The surface addressed here on the PTS sugar transporter subunit IIA from Sutterellaceae poses a mixed chemical problem. Nonpolar leucine and alanine side chains on its helices lie close to arginines, a histidine, a tyrosine and an acidic residue, so a binder must cover greasy surface while also giving the charged and polar groups suitable partners. Proteins of this family relay phosphoryl groups during bacterial sugar uptake. The structures and the binding outcomes below are all computed; no affinity has been measured, so every statement about binding is a prediction.

Target sequence: MNTVASLLTLDSVALDLDLSSRKRVFEEAALLLEKNVGISHQAVFDALNARERLGSTCVGGSVAIPHGRIEGIDEMAVAILRTRSTVEMGSIDNRMARLFFVIAIPQNDAENYLDVLRQVATMLQDRDFKDKLLTAKTPMELCQLIGGWNPPESTDDTNDETSEEN

Starting binder sequence: MDPKVARNLDGMEELAELLKDLRDRESMKRLVAYAREVRSSLDFKDEIIWKVFGIIMTDQKAYALERFPEFADVIEELNR

The binder is an 80-residue helical minibinder, and most of its modelled contacts come from helix 3. Binder Asp59 forms a salt bridge with target Arg51 and hydrogen bonds with target His67 and Tyr113. Around it, binder Ile55 lies against target Thr57 while its backbone hydrogen-bonds to Arg51, Thr58 touches Arg51 and Leu54, and Lys51 covers Val59. Binder Ile48 and Val52 meet target Ala121, and Ile56 meets target Leu114, which Leu19 on helix 1 also reaches. Each variant below is compared with the parent sequence, meaning the best design so far, and a mutation is carried forward only when the variant becomes the new parent.

The D46I variant changes a loop residue just before helix 3. In the parent sequence, Asp46 makes no steady contact with the target. The predicted effect is strongly negative, and the parent sequence stays in place. Ile46 makes no steady contact either. Elsewhere, binder Arg23 gains a salt bridge with target Glu111, while binder Asp59 loses its hydrogen bond to target Tyr113. That loss may contribute, but the contacts do not fully account for so large a drop.

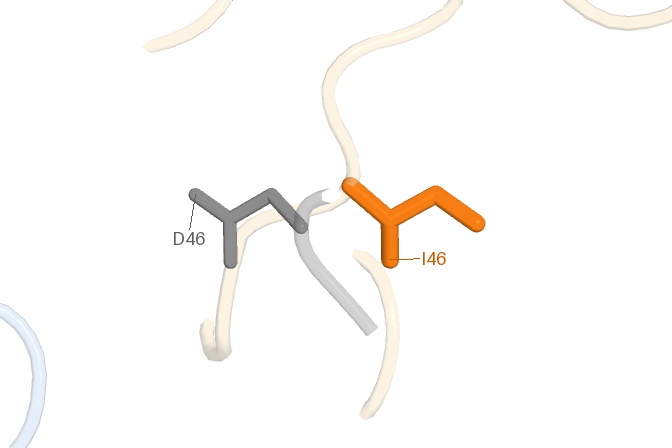
Close-up of D46I, with the old binder laid onto the new pose, the old side chain gray, the new one orange and the target's color blue; no target residue is close enough to be drawn. Dashes in these pictures mark polar contacts in a single prediction; the text follows the consensus of the predictions, so the two can differ.

The T58W/A62F variant places two large aromatic residues on helix 3. Thr58 starts in contact with target Arg51 and Leu54, whereas Ala62 has no steady target contact. Predicted binding is reduced, and neither mutation is kept. Trp58 now has only marginal contact with Arg51 and Leu54, although Phe62 reaches Leu54. Binder Met1 also gains contact with target Pro152, and Glu13 gains a salt bridge with Arg118, but Leu19 loses Leu114. The bulk of tryptophan probably suits the small space used by Thr58 poorly, though the paired change leaves the share of each mutation open.

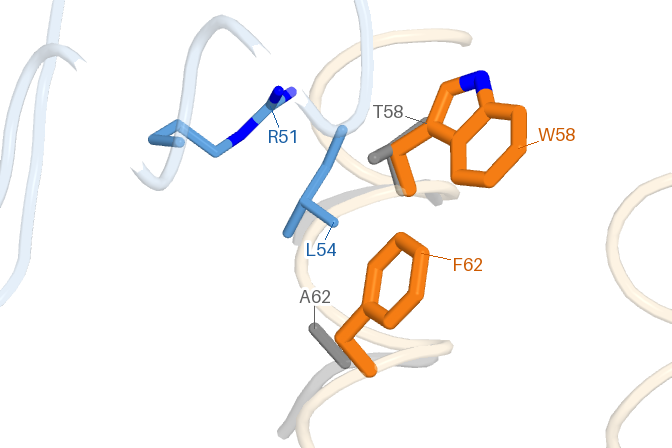
Close-up of T58W/A62F with target residues Arg51 and Leu54.

The D2E/I55A variant joins a conservative change in the N-terminal loop to a truncation in the middle of helix 3. Asp2 has no steady target contact, while Ile55 covers target Thr57 and hydrogen-bonds to Arg51 through its backbone. Predicted affinity decreases sharply, so the parent sequence is unchanged. The model does not place either new residue reliably enough to list its contacts. A plausible reason is that alanine offers much less nonpolar surface than isoleucine at position 55, but D2E is present too and the two effects are not separated.

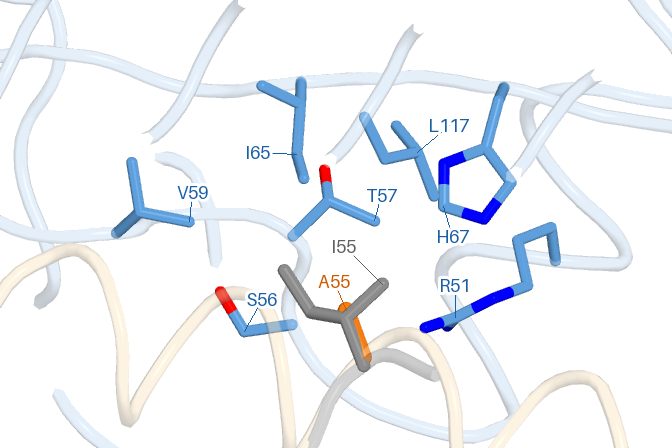
Close-up of I55A with target residues Arg51, Ser56, Thr57, Val59, Ile65, His67 and Leu117.

The I49M/I56V variant makes two nonpolar substitutions on helix 3. Ile49 has only a marginal contact with target Gln125, and Ile56 sits against target Leu114. Predicted binding is essentially unchanged, and the parent sequence is retained. Met49 has no steady target contact, while Val56 still covers Leu114. The pose shifts: binder Val5 gains Gln125, Asp10 gains a salt bridge with Arg118, and Leu19 loses Leu114, while binder Glu13 comes close to the like-charged target Asp115. Valine is still nonpolar, which probably helps it serve at position 56, although the shifted pose and the second mutation blur that reading.

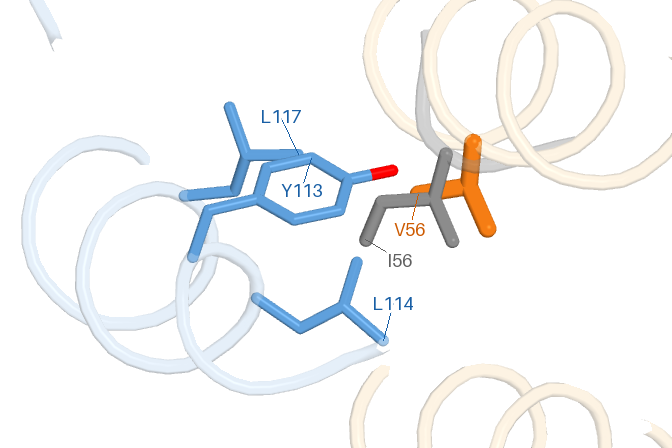
Close-up of I56V with target residues Tyr113, Leu114 and Leu117.

The K51I variant exchanges a charged helix 3 residue for a branched nonpolar one. Lys51 lies against target Val59 in the parent sequence. The mutation is predicted to weaken binding, and lysine remains. Ile51 keeps the contact with Val59, while binder Leu19, on a different helix, loses target Leu114. Since the local contact survives, a greasier side chain does not appear to be what this position lacks; losing the positive charge may matter, though no charged partner is seen in the contacts.

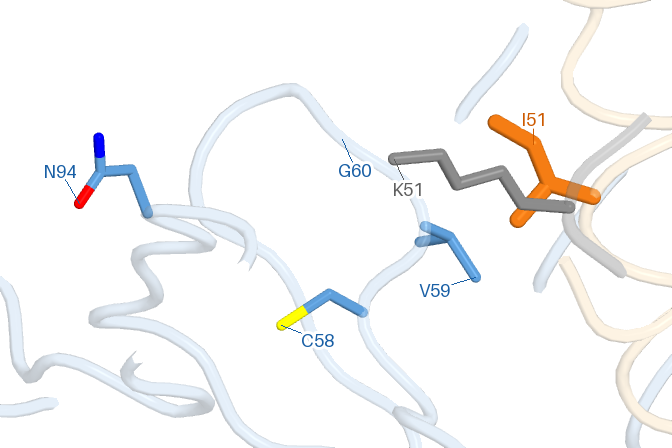
Close-up of K51I with target residues Cys58, Val59, Gly60 and Asn94.

The Y34K variant acts on helix 2, away from the modelled contact surface. Tyr34 has no steady target contact. The predicted effect is positive, and Y34K is carried forward into a new parent sequence. Lys34 does not touch the target either. Binder Met1 gains contact with target Pro152, while Leu19 loses Leu114. This exchange of contacts does not clearly explain the gain, which may arise within the binder rather than at the interface.

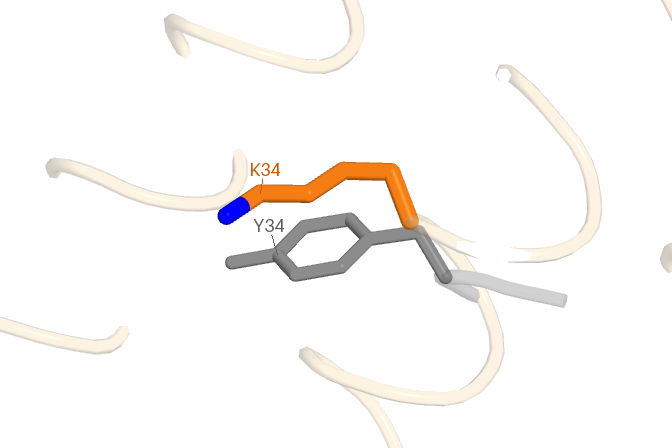
Close-up of Y34K; no target residue is close enough to be drawn.

The D21E variant, built on the Y34K parent, lengthens an acidic side chain on helix 1. Asp21 has no steady contact with the target. Predicted binding is about the same, and aspartate is kept. Glu21 remains without a steady contact, and the only listed change is that binder Asp59 loses some of its close packing with target Arg51. Because the substitution preserves the negative charge at a position that does not touch the target, a neutral result is unsurprising.

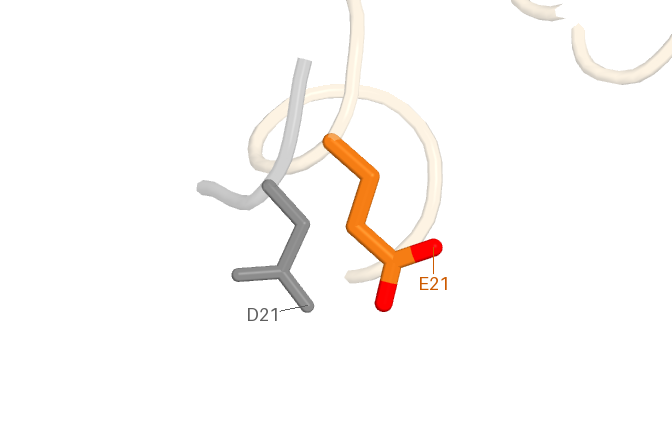
Close-up of D21E; no target residue is close enough to be drawn.

The L9Q/A16D variant puts polar groups at two helix 1 positions. In the parent sequence, Leu9 lies against the side chain of target Arg118, and Ala16 covers target Leu114. Predicted affinity decreases, and both original residues stay. Gln9 has only a slight contact with target Pro152, whereas Asp16 forms a salt bridge with Arg118, and the whole pose shifts. The new charge pairing evidently does not make up for what is lost; reduced nonpolar cover is a likely factor, but the double change does not show which position matters more.

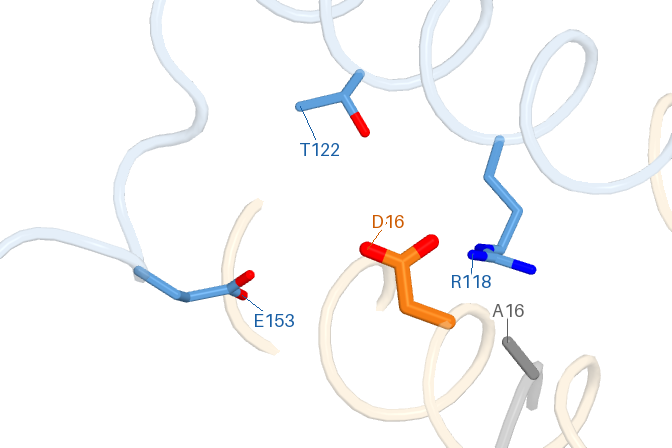
Close-up of A16D, with the old binder laid onto the new pose, and target residues Arg118, Thr122 and Glu153.

The V32I variant adds a little bulk on helix 2, where Val32 has no steady target contact. The predicted effect is strongly negative, and valine is retained. Ile32 makes no steady contact, yet other parts of the binder gain some: Ile48 reaches target Val59, Val52 reaches Leu117, and Gln60 hydrogen-bonds to Tyr113. The contacts therefore point the opposite way from the outcome and do not explain it. Extra bulk may disturb the binder itself, but that remains a guess.

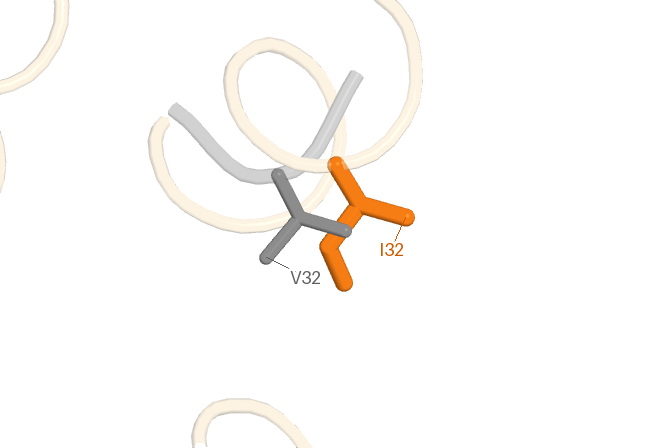
Close-up of V32I; no target residue is close enough to be drawn.

The E13M/D46E variant changes helix 1 and the loop before helix 3 together. Glu13 lies against target Arg118, while Asp46 just reaches target Gln125. Predicted binding is reduced, and the parent sequence is kept. Met13 touches more of the target, meeting Leu114, Asp115 and Arg118, but Glu46 has no steady contact. Methionine cannot supply the negative charge that glutamate offers near Arg118, which may outweigh the added contact, although D46E could also contribute.

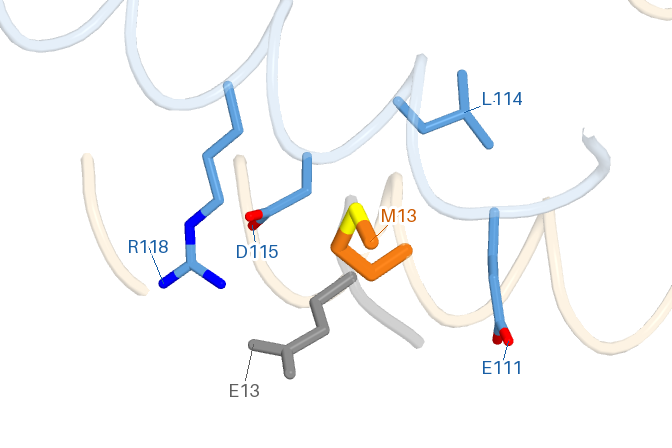
Close-up of E13M with target residues Glu111, Leu114, Asp115 and Arg118.

The K45D/Q60F variant reverses a charge in the loop before helix 3 and puts an aromatic ring on the helix itself. Lys45 has no steady target contact, and Gln60 only grazes target Leu114. The pair is predicted to strengthen binding, and both mutations join Y34K in the new parent sequence. Asp45 still makes no steady contact, while Phe60 settles firmly against Leu114. A large nonpolar ring suits a leucine better than a polar amide does, so Q60F offers the more visible reason, but the contribution of K45D is not isolated.

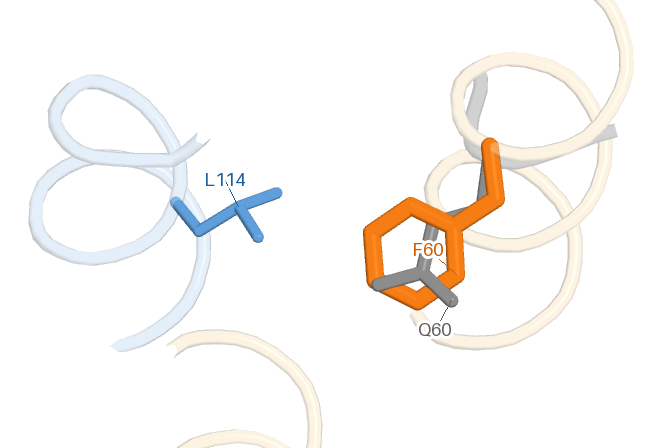
Close-up of Q60F with target residue Leu114.

The D59Y variant replaces the acidic residue at the polar center of the interface. Asp59 contacts target Arg51, His67 and Tyr113, with a salt bridge to Arg51 and hydrogen bonds to the other two. Predicted affinity decreases strongly, and aspartate remains. Tyr59 turns to target Arg69, Ala110 and Tyr113. Binder Ile55 and Ile56 both gain Leu117, and Glu66 gains a salt bridge with Arg69, but the backbone of Ile55 loses its hydrogen bond to Arg51. Tyrosine has no negative charge to pair with Arg51, which probably costs more than the new contacts return.

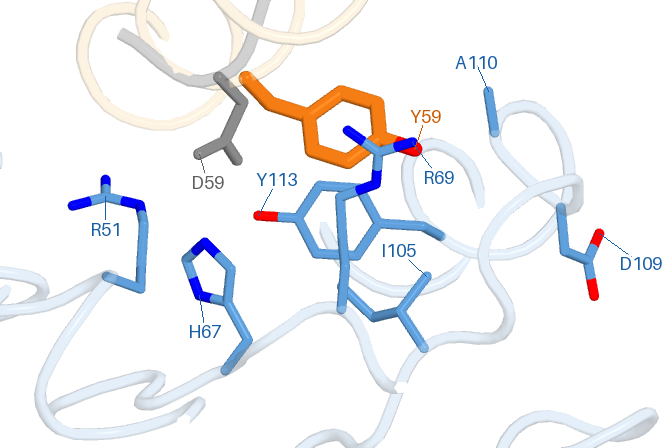
Close-up of D59Y with target residues Arg51, His67, Arg69, Ile105, Asp109, Ala110 and Tyr113.

The V5N/E13D variant alters two helix 1 positions. Val5 touches target Gln125, and Glu13 lies against target Arg118. The predicted effect is negative, and neither mutation is carried forward. Asn5 has no steady contact, while Asp13 forms a salt bridge with Arg118. Binder Lys20 also gains a salt bridge with Glu111, and Ile56 gains Leu117, but Met1 loses Pro152 and Tyr63 loses Ala110. Charge at position 13 is thus preserved without preserving predicted binding; the lost contacts may be responsible, and the two mutations cannot be told apart.

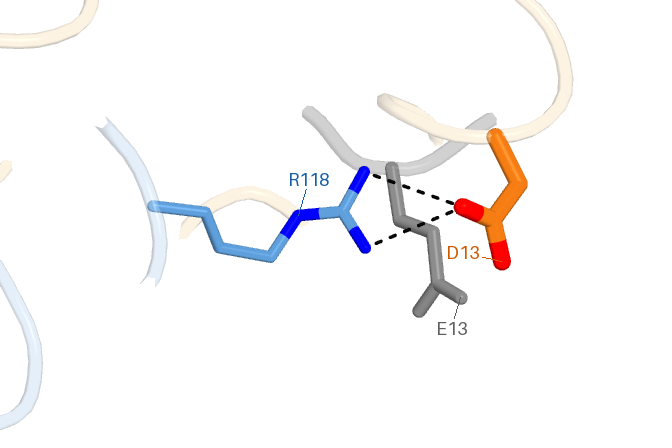
Close-up of E13D with target residue Arg118.

The Y63L variant trades an aromatic residue near the end of helix 3 for a smaller aliphatic one. Tyr63 covers target Ala110. Predicted binding is reduced, and tyrosine stays. Leu63 keeps Ala110 and adds contact with Arg69, but on helix 1 Glu13 loses Arg118 and Ala16 loses Leu114. The local contacts alone would not suggest a penalty, so the weakening may reflect these losses on helix 1.

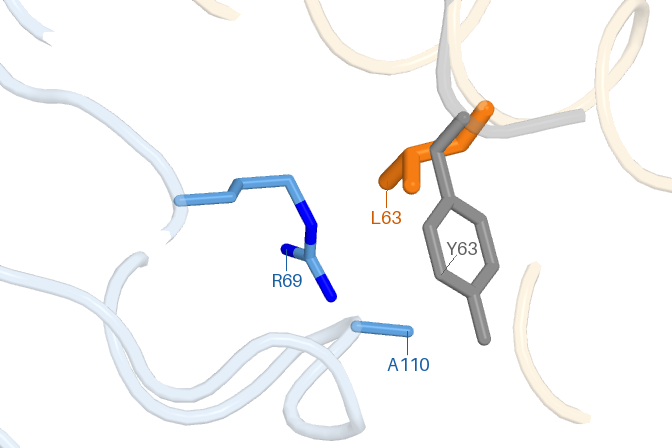
Close-up of Y63L with target residues Arg69 and Ala110.

The K51L variant returns to the helix 3 lysine that lies against target Val59. The mutation is predicted to weaken binding, and Lys51 is retained. Leu51 still covers Val59 and also reaches target Arg95. As with K51I, the nonpolar contact persists while the positive charge disappears, which makes loss of that charge a reasonable, though unproven, explanation for both results.

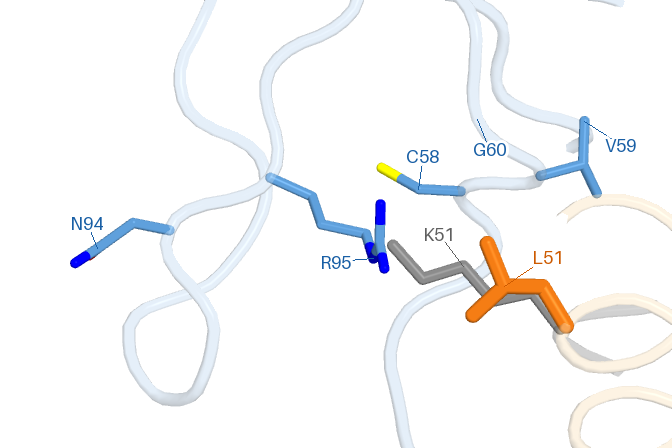
Close-up of K51L with target residues Cys58, Val59, Gly60, Asn94 and Arg95.

The best design overall is therefore the parent sequence carrying Y34K/K45D/Q60F. Its predicted binding is greatly improved over the starting binder, and its interface is modelled with confidence.

Best binder sequence: MDPKVARNLDGMEELAELLKDLRDRESMKRLVAKAREVRSSLDFDDEIIWKVFGIIMTDFKAYALERFPEFADVIEELNR

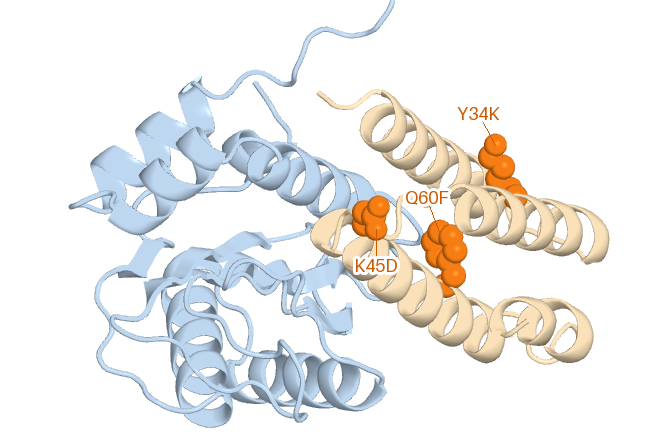
The whole complex of the best design, with the target pale blue, the binder pale orange and the side chains that differ from the start shown as orange spheres.

What this target wants from a binder, as far as the predictions show, is a helix that combines one well-placed acid with a nonpolar face. Asp59 is the clearest anchor: it answers target Arg51, His67 and Tyr113 together, and the uncharged tyrosine tried there is strongly disfavored. Beside it, the predictions favor a full-sized nonpolar residue at position 55, against Thr57, although the alanine result comes from a paired change. Position 56 needs nonpolar cover for Leu114 and seems to accept valine as well as isoleucine, again in a paired test. Phenylalanine at position 60 adds to that cover and belongs to a favorable pair.

Other positions call for restraint. Lysine is favored at position 51, where both isoleucine and leucine weaken predicted binding despite keeping Val59. Tyrosine is favored over leucine at position 63, near Ala110. Small Thr58 appears preferable to tryptophan beside Arg51 and Leu54, though that test includes A62F. On helix 1, glutamate at position 13 suits Arg118 better than methionine or aspartate in the combinations tried, and nonpolar residues at positions 5, 9 and 16 are the safer choice, with the same caution about paired changes. In the loop, Asp46 hydrogen-bonds to target Gln125 in the best design; isoleucine is strongly disfavored there, and glutamate fares poorly alongside E13M.

Positions away from the target matter too. Y34K helps and V32I hurts markedly, yet neither residue touches the target, so a contact list alone is an incomplete guide. The predictions advise against giving up the acid at position 59, trading Lys51 for grease, or assuming that more contacts mean tighter binding.